# Fitting antibody loops to a DUF7673 domain

A surface that mixes aromatic rings, charged side chains and exposed backbone poses a chemical problem: a binder must cover the nonpolar parts without depriving polar groups of partners. Here that surface belongs to a bacterial DUF7673 domain-containing protein, and the binder is an antibody Fv.

Target sequence: MRPEEMLDTEKTALERLLKHAQGATDQSRRVADFLLAWWNSSSCGRYDLTTAWGLDDDIMDDVCVVFRLASRAHSYPDTLGYGPQFEAVVREWRPELISE

Starting design: VH: QVQLVESGGGVVRPGRSLRLSCAASGFTLSNYFMNWVRQAPGKGLEWVAYITPPGDYSYYRDSVKGRFTISRDDSKNTLYLQMNSLRTEDTAVYYCAREDLREDDYGRIFLVMDVWGLGTTVTVSS VL: DIVMTQSPLSLSVTPGEPASISCRSSQSSLYDDRFNSADWYLQKPGHSPQLLIYLTSNRFSGVPDRFSGSGSGTEYTLKISRVEAEDVGVYYCMQKVITFLTFGQGTKLEIK

This is the structural model for those sequences.
């Protein structure tokens, strides 16, 4: 999937989730867990569906949009232009993976 | 034919600025990840910066952060590198390089630098 | 910071003989297989770099089948089964990591 093939609704949903994931709240952590399961499931963890129990409905709506995007993209978020934004989420929520 | 041609190199004194251009033909530059890679005389390749499509995000090696700015102009199908506060260690041939999609053995899609420009020479000396 | 270390840095080969170049990443094995790959470039004398091998083992279009790549984890190898005069140049491995792209130091291949 090329970046120009993303729907505007998918771009908006993903960008909102990336913003949430850069926060410091419990929901920020749960959103990061979802995003990073797409980014790198073996190193960042697989997605535990029960973490969604702590998400507000509007955040969960965006999660559903992005899950469908991930399933049809056949690629990782960096190939869609979001590599640096996902690396920021790794730095915040999986700092042990960053070389010092 | 897919082609990248750099220009704007030259000889400048330390502390001055240059803007490099990379003209793309045969593809729409704004749809691709674009890189600048440099090579100091007699040295190896060193990645400098990349810009994401459609140009909303850029990333830099630490030694050039705050001094260099990667950008593109979609109407001219041209990539730029604005280099400020130049130092003697910035002396190099500067290449632009395109990344395109390639598939691995498992059907996953990744980015690979498949097309390189001809290079433009920047010399920073007193 | 991730470092790609190539060995040897210089290689002199008789035409028709094999050559092997290795590349080691300082990257932690904590990353999954999406980051455990390397690309290979050849820079012929007086030319810009050109892609040879992508994603560890895939030959780029137009690259002769005497070139092959392999590796896993942090170790990668480029092999040339029978070196020809046109293979002269500097070979670079490259890995894209979380923060940036990193090239090895280069391996200069010469003909004896």
């Amino acid at each position: 999937m090329r970046p120009e093939e993303m729907l505007d609704t998918e771009k908006t949903a993903l960008e909102r989730l990336l913003k949430h994931a850069q926060g410091a709240t419990d929901q920020s952590r749960r959103v990061a867990d979802f995003l990073l399961a797409w980014w790198n499931s073996s190193s960042c963890g697989r997605y535990d569906l029960t973490t969604a129990w702590g998400l507000d409905d509007d955040i969960m709506d965006d999660v559903c949009v992005v899950f469908r995007l991930a399933s049809r993209a056949h690629s990782y978020p960096d190939t869609l232009g979001y590599g640096p934004q996902f690396e920021a989420v790794v730095r915040e929520w999986r700092p042990e993976l960053i070389s010092e | 034919q897919v082609q990248l041609v750099e220009s704007g190199g030259g000889v400048v004194r330390p502390g001055r600025s240059l803007r490099l251009s990379c003209a793309a033909s045969g593809f729409t530059l704004s749809n691709y990840f674009m890189n600048w890679v440099r090579q100091a005389p007699g040295k190896g390749l060193e990645w400098v910066a990349y810009i994401t499509p459609p140009g909303d995000y850029s990333y830099y090696r630490d030694s050039v952060k705050g001094r260099f700015t990667i950008s593109r102009d979609d109407s001219k199908n041209t990539l730029y590198l604005q280099m400020n506060s130049l130092r003697t260690e910035d002396t190099a041939v500067y290449y632009c390089a395109r990344e395109d999609l390639r598939e691995d053995d498992y059907g996953r899609i990744f980015l690979v630098m498949d097309v390189w420009g001809l290079g433009t020479t920047v010399t920073v000396s007193s | 910071d991730i470092v790609m270390t190539q060995s040897p840095l210089s290689l002199s080969v008789t035409p028709g003989e094999p050559a092997s170049i290795s590349c080691r990443s300082s990257q932690s094995s904590l990353y999954d297989d999406r980051f455990n790959s390397a690309d290979w470039y050849l820079q012929k004398p007086g030319h810009s770099p050109q892609l040879l091998i992508y994603l560890t083992s895939n030959r780029f279009s137009g690259v002769p089948d005497r070139f092959s790549g392999s590796g896993s984890g942090t170790e990668y190898t480029l092999k040339i089964s029978r070196v020809e005069a046109e293979d002269v140049g500097v070979y670079y491995c490259m890995q894209k990591v979380i923060t940036f792209l990193t090239f090895g130091q280069g391996t200069k291949l010469e003909i004896k």

All structures and binding changes here come from computation on predicted interfaces, not from measurement. Numbering is sequential along each chain. Antibody residues are marked heavy or light, and unmarked residues belong to the target. Each round mutates the parent, the best design so far.

## The CDR1 loops and the His74 edge

Round 1 combines heavy N31L + light Y31L. Heavy Asn31 rests against Glu4, while light Tyr31 touches Leu97 and makes a backbone hydrogen bond to Ser43. Predicted affinity increases, and this variant becomes the parent. Heavy Leu31 still meets Glu4, light Leu31 only grazes its neighbours, and heavy Tyr59 gains a hydrogen bond to Glu87. The benefit may be indirect, and neither mutation can be credited alone.

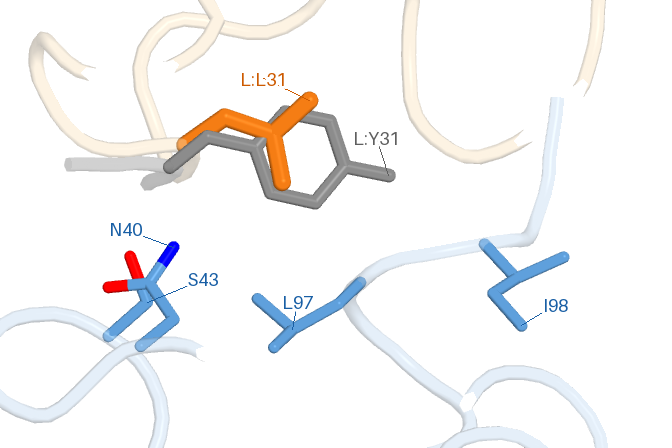
Light Y31L near Asn40, Ser43, Leu97 and Ile98, with the old side chain gray, the new one orange and target residues blue. Throughout, dashed lines are the polar contacts of just the one model drawn; some don't hold up in repeat predictions, and the text doesn't count them.

Round 2 tries heavy G107H, at a CDR-H3 glycine whose backbone hydrogen-bonds to His74. Predicted binding is essentially unchanged, so the parent stays. Histidine keeps the bond, which presumably needs no particular side chain.

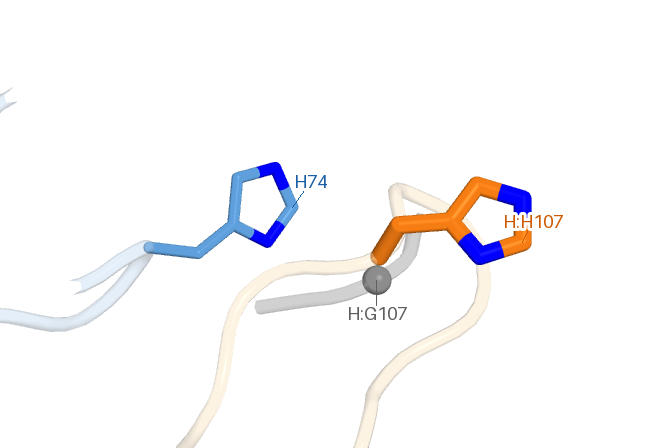
Heavy G107H beside His74.

Round 3 makes light R34L in CDR-L1. The arginine forms a salt bridge with Asp78, hydrogen-bonds to the Trp39 backbone and lies against Tyr76. The mutation is predicted to impair binding and is dropped. Leucine touches both aromatic residues but can make neither polar interaction, a loss that new contacts elsewhere apparently do not repay.

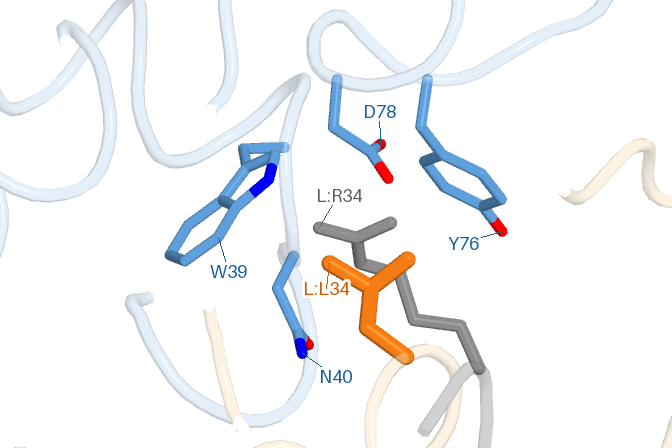
Light R34L among Trp39, Asn40, Tyr76 and Asp78.

## Around Thr79 and Asn40

Round 4 pairs heavy F33L + light D32N. Heavy Phe33 covers Thr79 and Gly81, and light Asp32 hydrogen-bonds to Asn40 and Ser42. Predicted affinity holds about level, and the parent is retained. Neither replacement keeps a lasting target contact, while heavy Tyr50 settles against Pro84. Either the old contacts are dispensable or the new packing compensates.

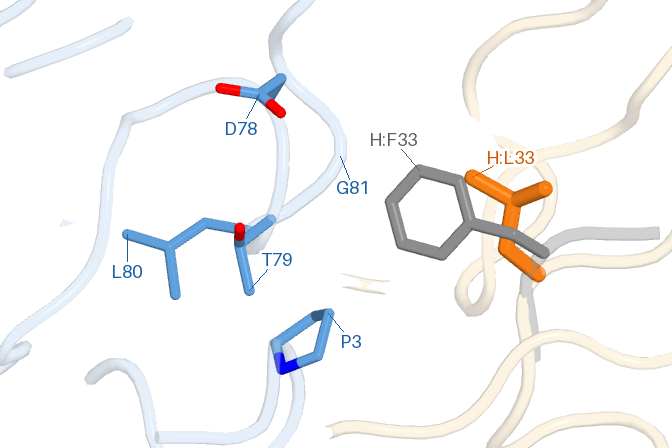
Heavy F33L near Pro3 and the stretch from Asp78 to Gly81.

Round 5 introduces heavy G107K + heavy L111H, where the glycine backbone bonds to His74 and the leucine leans on Thr79. The variant is expected to be a weaker binder and is set aside. Lysine preserves the backbone bond, and histidine keeps Thr79 while adding a bond to its backbone, but heavy-chain contacts with Ser75, Gly81 and Glu87 disappear. Since heavy position 107 accepts histidine, the cost may come from lysine's charge or from added polarity at heavy position 111.

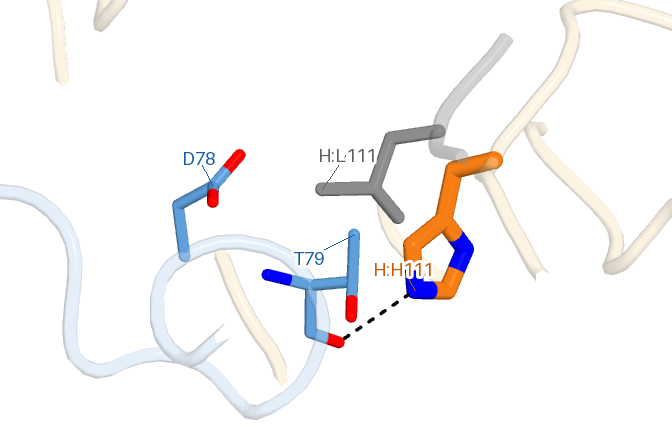
Heavy L111H beside Asp78 and Thr79.

Round 6 tests light D32Y, replacing the aspartate that bonds to Asn40 and Ser42. Predicted affinity decreases, so aspartate stays. Tyrosine hydrogen-bonds to Glu87 and light Asp33 picks up Asn40, but heavy Tyr59 loses Pro84 and Glu87. Asparagine also gives up the original bonds in round 4 without a net penalty, so the ring's bulk is the likelier problem.

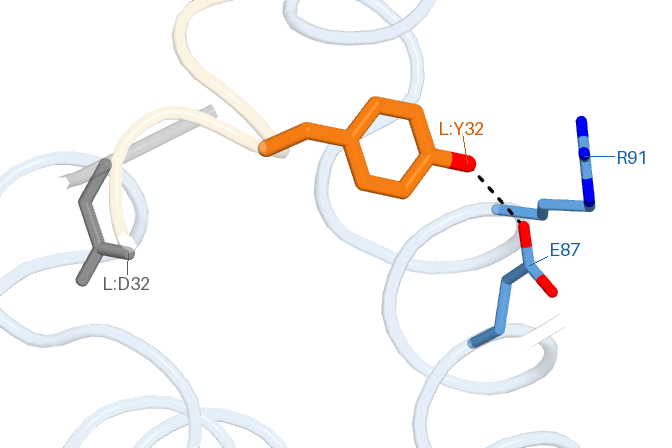
Light D32Y near Glu87 and Arg91, with the parent laid onto the new pose.

Round 7 makes heavy F33E, at the ring covering Thr79 and Gly81. This is predicted to impair binding severely, and the parent stands. The complex cannot be modelled reliably, leaving the new contacts unknown. Given that leucine is tolerated in round 4, a plausible cause is the cost of stripping water from a carboxylate with no positive partner.

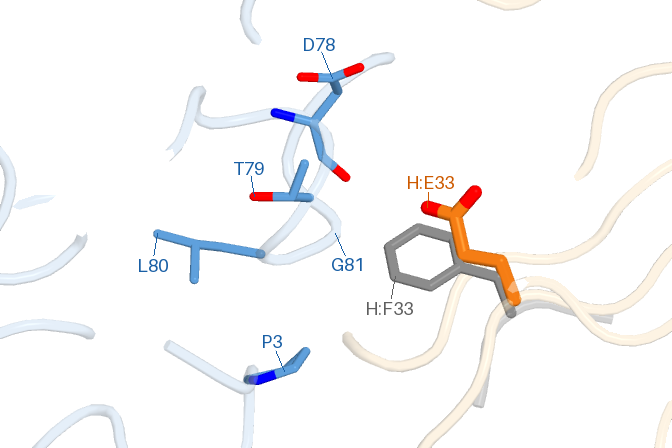
Heavy F33E, with Pro3 and Asp78 through Gly81 drawn.

## The light chain at Trp39 and Glu87

Round 8 joins light L31F + light V97F + light I98M. Light Leu31 brushes Ser43 and Leu97, light Val97 has no regular partner, and light Ile98 contacts Trp39, Glu87 and the target's own Ile98. The result is expected to be a stronger binder, and all three mutations carry forward.

Light Met98 now lies against Trp39, Glu87 and Val90, whereas light Phe31 and light Phe97 merely skim Ser42 and Leu97, respectively. Light Thr99 gains Gly83, and heavy Tyr59 loses its Glu87 bond. Flexible methionine may fit this patch better than branched isoleucine, though its contribution is not isolated.

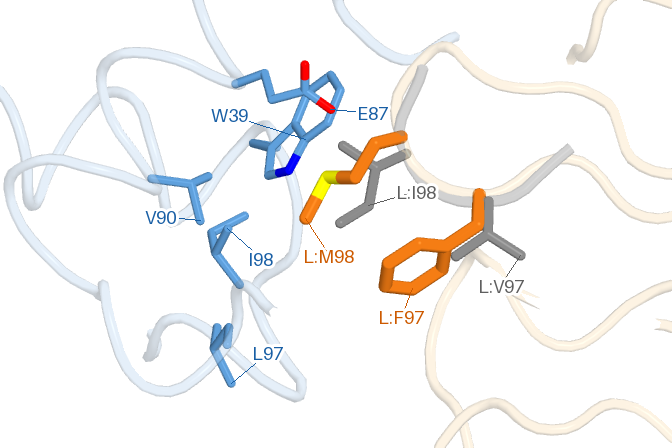
Light I98M + light V97F among Trp39, Glu87, Val90, Leu97 and Ile98.

## The heavy chain from the target's N-terminus to Pro84

Round 9 brings heavy I109D. The isoleucine packs against His74 and Ser75 and pairs backbone to backbone with His74. The mutation is predicted to improve binding and enters the parent. Aspartate keeps the backbone pairing and trades the packing for a hydrogen bond to the Met1 backbone, while heavy Leu101 gains Thr79. A polar side chain probably suits the backbone groups available at this end of the target.

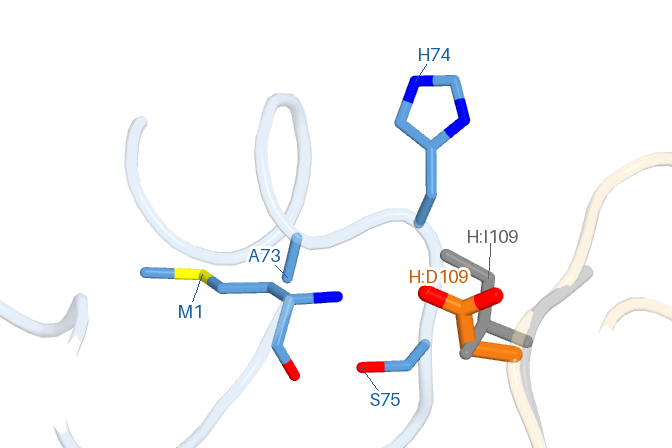
Heavy I109D with Met1, Ala73, His74 and Ser75.

Round 10 applies heavy Y59V to a CDR-H2 tyrosine resting on Pro84. Predicted affinity scarcely moves, and the parent is kept. Valine only just reaches Pro84, heavy Leu31 gains Glu4 and heavy Leu101 loses Thr79. The ring seems to contribute little in this parent.

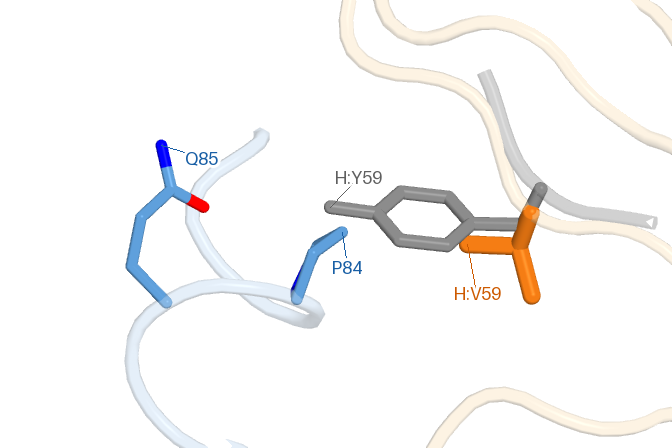
Heavy Y59V near Pro84 and Gln85.

Round 11 examines heavy Y32W, where tyrosine grazes Arg2. The variant is expected to bind about as well as the parent and is not adopted. Tryptophan packs against Arg2 and heavy Phe33 reaches Pro3, suggesting that extra contact need not bring extra stability.

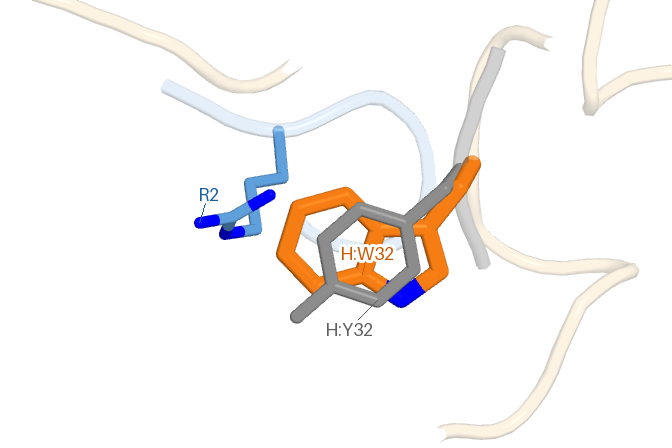
Heavy Y32W beside Arg2.

Round 12 combines heavy G107N + heavy D109H + light F31S. The glycine and phenylalanine lightly touch His74 and Ser42, respectively, while the aspartate bonds to the Met1 and His74 backbones. Predicted binding is similar, leaving the parent in place. Asparagine hydrogen-bonds to His74, histidine retains both of aspartate's bonds, and serine has no consistent contact. Heavy Tyr57 gains a bond to Gln85 as heavy Pro54 loses its packing. Heavy position 109 may need hydrogen bonding more than negative charge, although the mutations could offset one another.

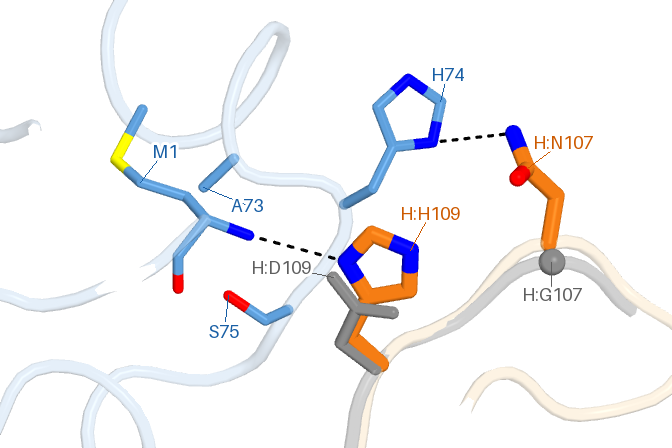
Heavy D109H + heavy G107N near Met1, Ala73, His74 and Ser75.

## CDR-L3 and the surfaces at Pro3 and Trp39

Round 13 makes light F100R, replacing a phenylalanine with no persistent target contact. Predicted affinity increases, making this the parent. The arginine sits near Arg91, another positive charge, and light Met98 loses Glu87. These contacts do not explain the gain.

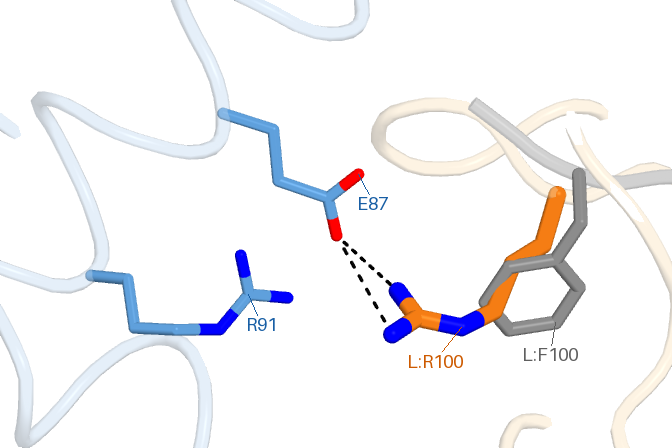
Light F100R near Glu87 and Arg91.

Round 14 introduces heavy P54D + heavy F110H + light F35H. Heavy Pro54 brushes Pro3, heavy Phe110 lies against Tyr76, and light Phe35 against Trp39. The variant is expected to be a much weaker binder and is discarded. Heavy Asp54 grazes Lys11, heavy His110 only skims Tyr76 and Thr79, and light His35 bonds to Asn40. Losing packing on both aromatic residues is a likely cause, but the blame cannot be apportioned.

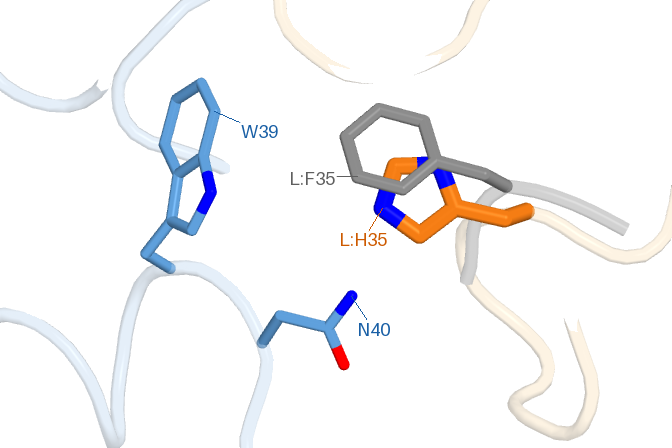
Light F35H beside Trp39 and Asn40.

Round 15 tests heavy P54G alone, at the proline brushing Pro3. It is predicted to leave binding about the same, and proline stays. Glycine holds no contact with the target, which suggests that the proline's touch matters little, though it does not show that aspartate is harmless.

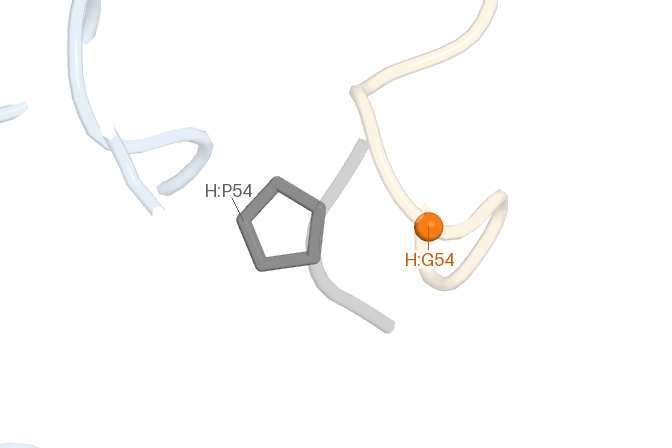
Heavy P54G, with the parent laid onto the new pose and no target residue near enough to draw.

Round 16 tries light F35Q, at the ring against Trp39. Predicted affinity decreases, and the mutation is left behind. Like histidine, glutamine exchanges Trp39 for a hydrogen bond to Asn40. Light Asp33 loses its own Asn40 bond, and packing is lost between light Leu30 and Ser43 and between heavy Arg108 and Tyr76. A polar bond appears to be a poor substitute for aromatic packing here.

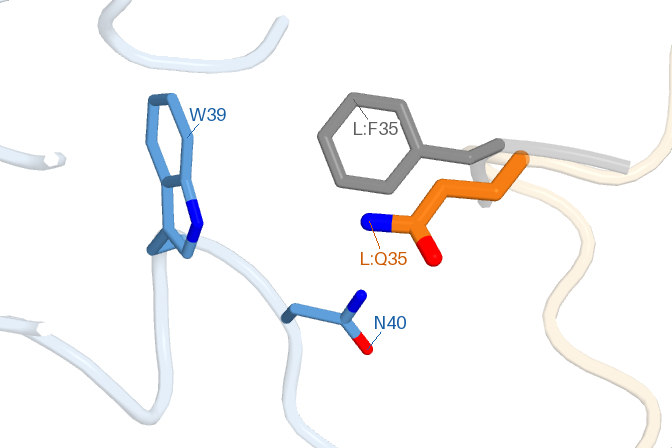
Light F35Q beside Trp39 and Asn40.

## The whole interface

The best design in the series comes from round 13 and is expected to be a much stronger binder than the start. It carries heavy N31L + I109D and light Y31F + V97F + I98M + F100R.

Final design: VH: QVQLVESGGGVVRPGRSLRLSCAASGFTLSLYFMNWVRQAPGKGLEWVAYITPPGDYSYYRDSVKGRFTISRDDSKNTLYLQMNSLRTEDTAVYYCAREDLREDDYGRDFLVMDVWGLGTTVTVSS VL: DIVMTQSPLSLSVTPGEPASISCRSSQSSLFDDRFNSADWYLQKPGHSPQLLIYLTSNRFSGVPDRFSGSGSGTEYTLKISRVEAEDVGVYYCMQKFMTRLTFGQGTKLEIK

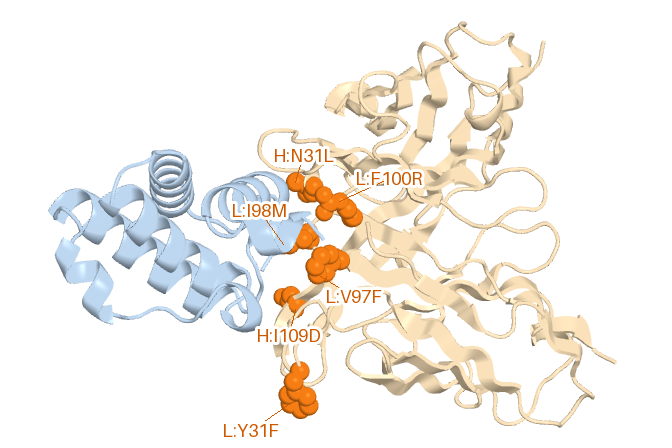
The final complex, with the target pale blue, the binder pale orange and side chains that differ from the start as orange spheres.

The predictions favor nonpolar cover for Trp39, Tyr76 and Thr79. That means an aromatic ring at light 35, a hydrophobic residue at heavy 33 and, on evidence from combined mutations only, phenylalanine at heavy 110, leucine at heavy 111 and methionine at light 98. They also favor well-placed polar groups: arginine at light 34 for Asp78 and the Trp39 backbone, and a hydrogen-bonding side chain at heavy 109 for Met1. Light Arg100 is favored for unclear reasons, and the salt bridge from heavy Asp100 to Arg2 persists but is untested.

The changes to avoid are a negative charge at heavy 33, a bulky ring at light 32, and polar replacements for the residues that cover the target's aromatic rings, even when they offer a new hydrogen bond.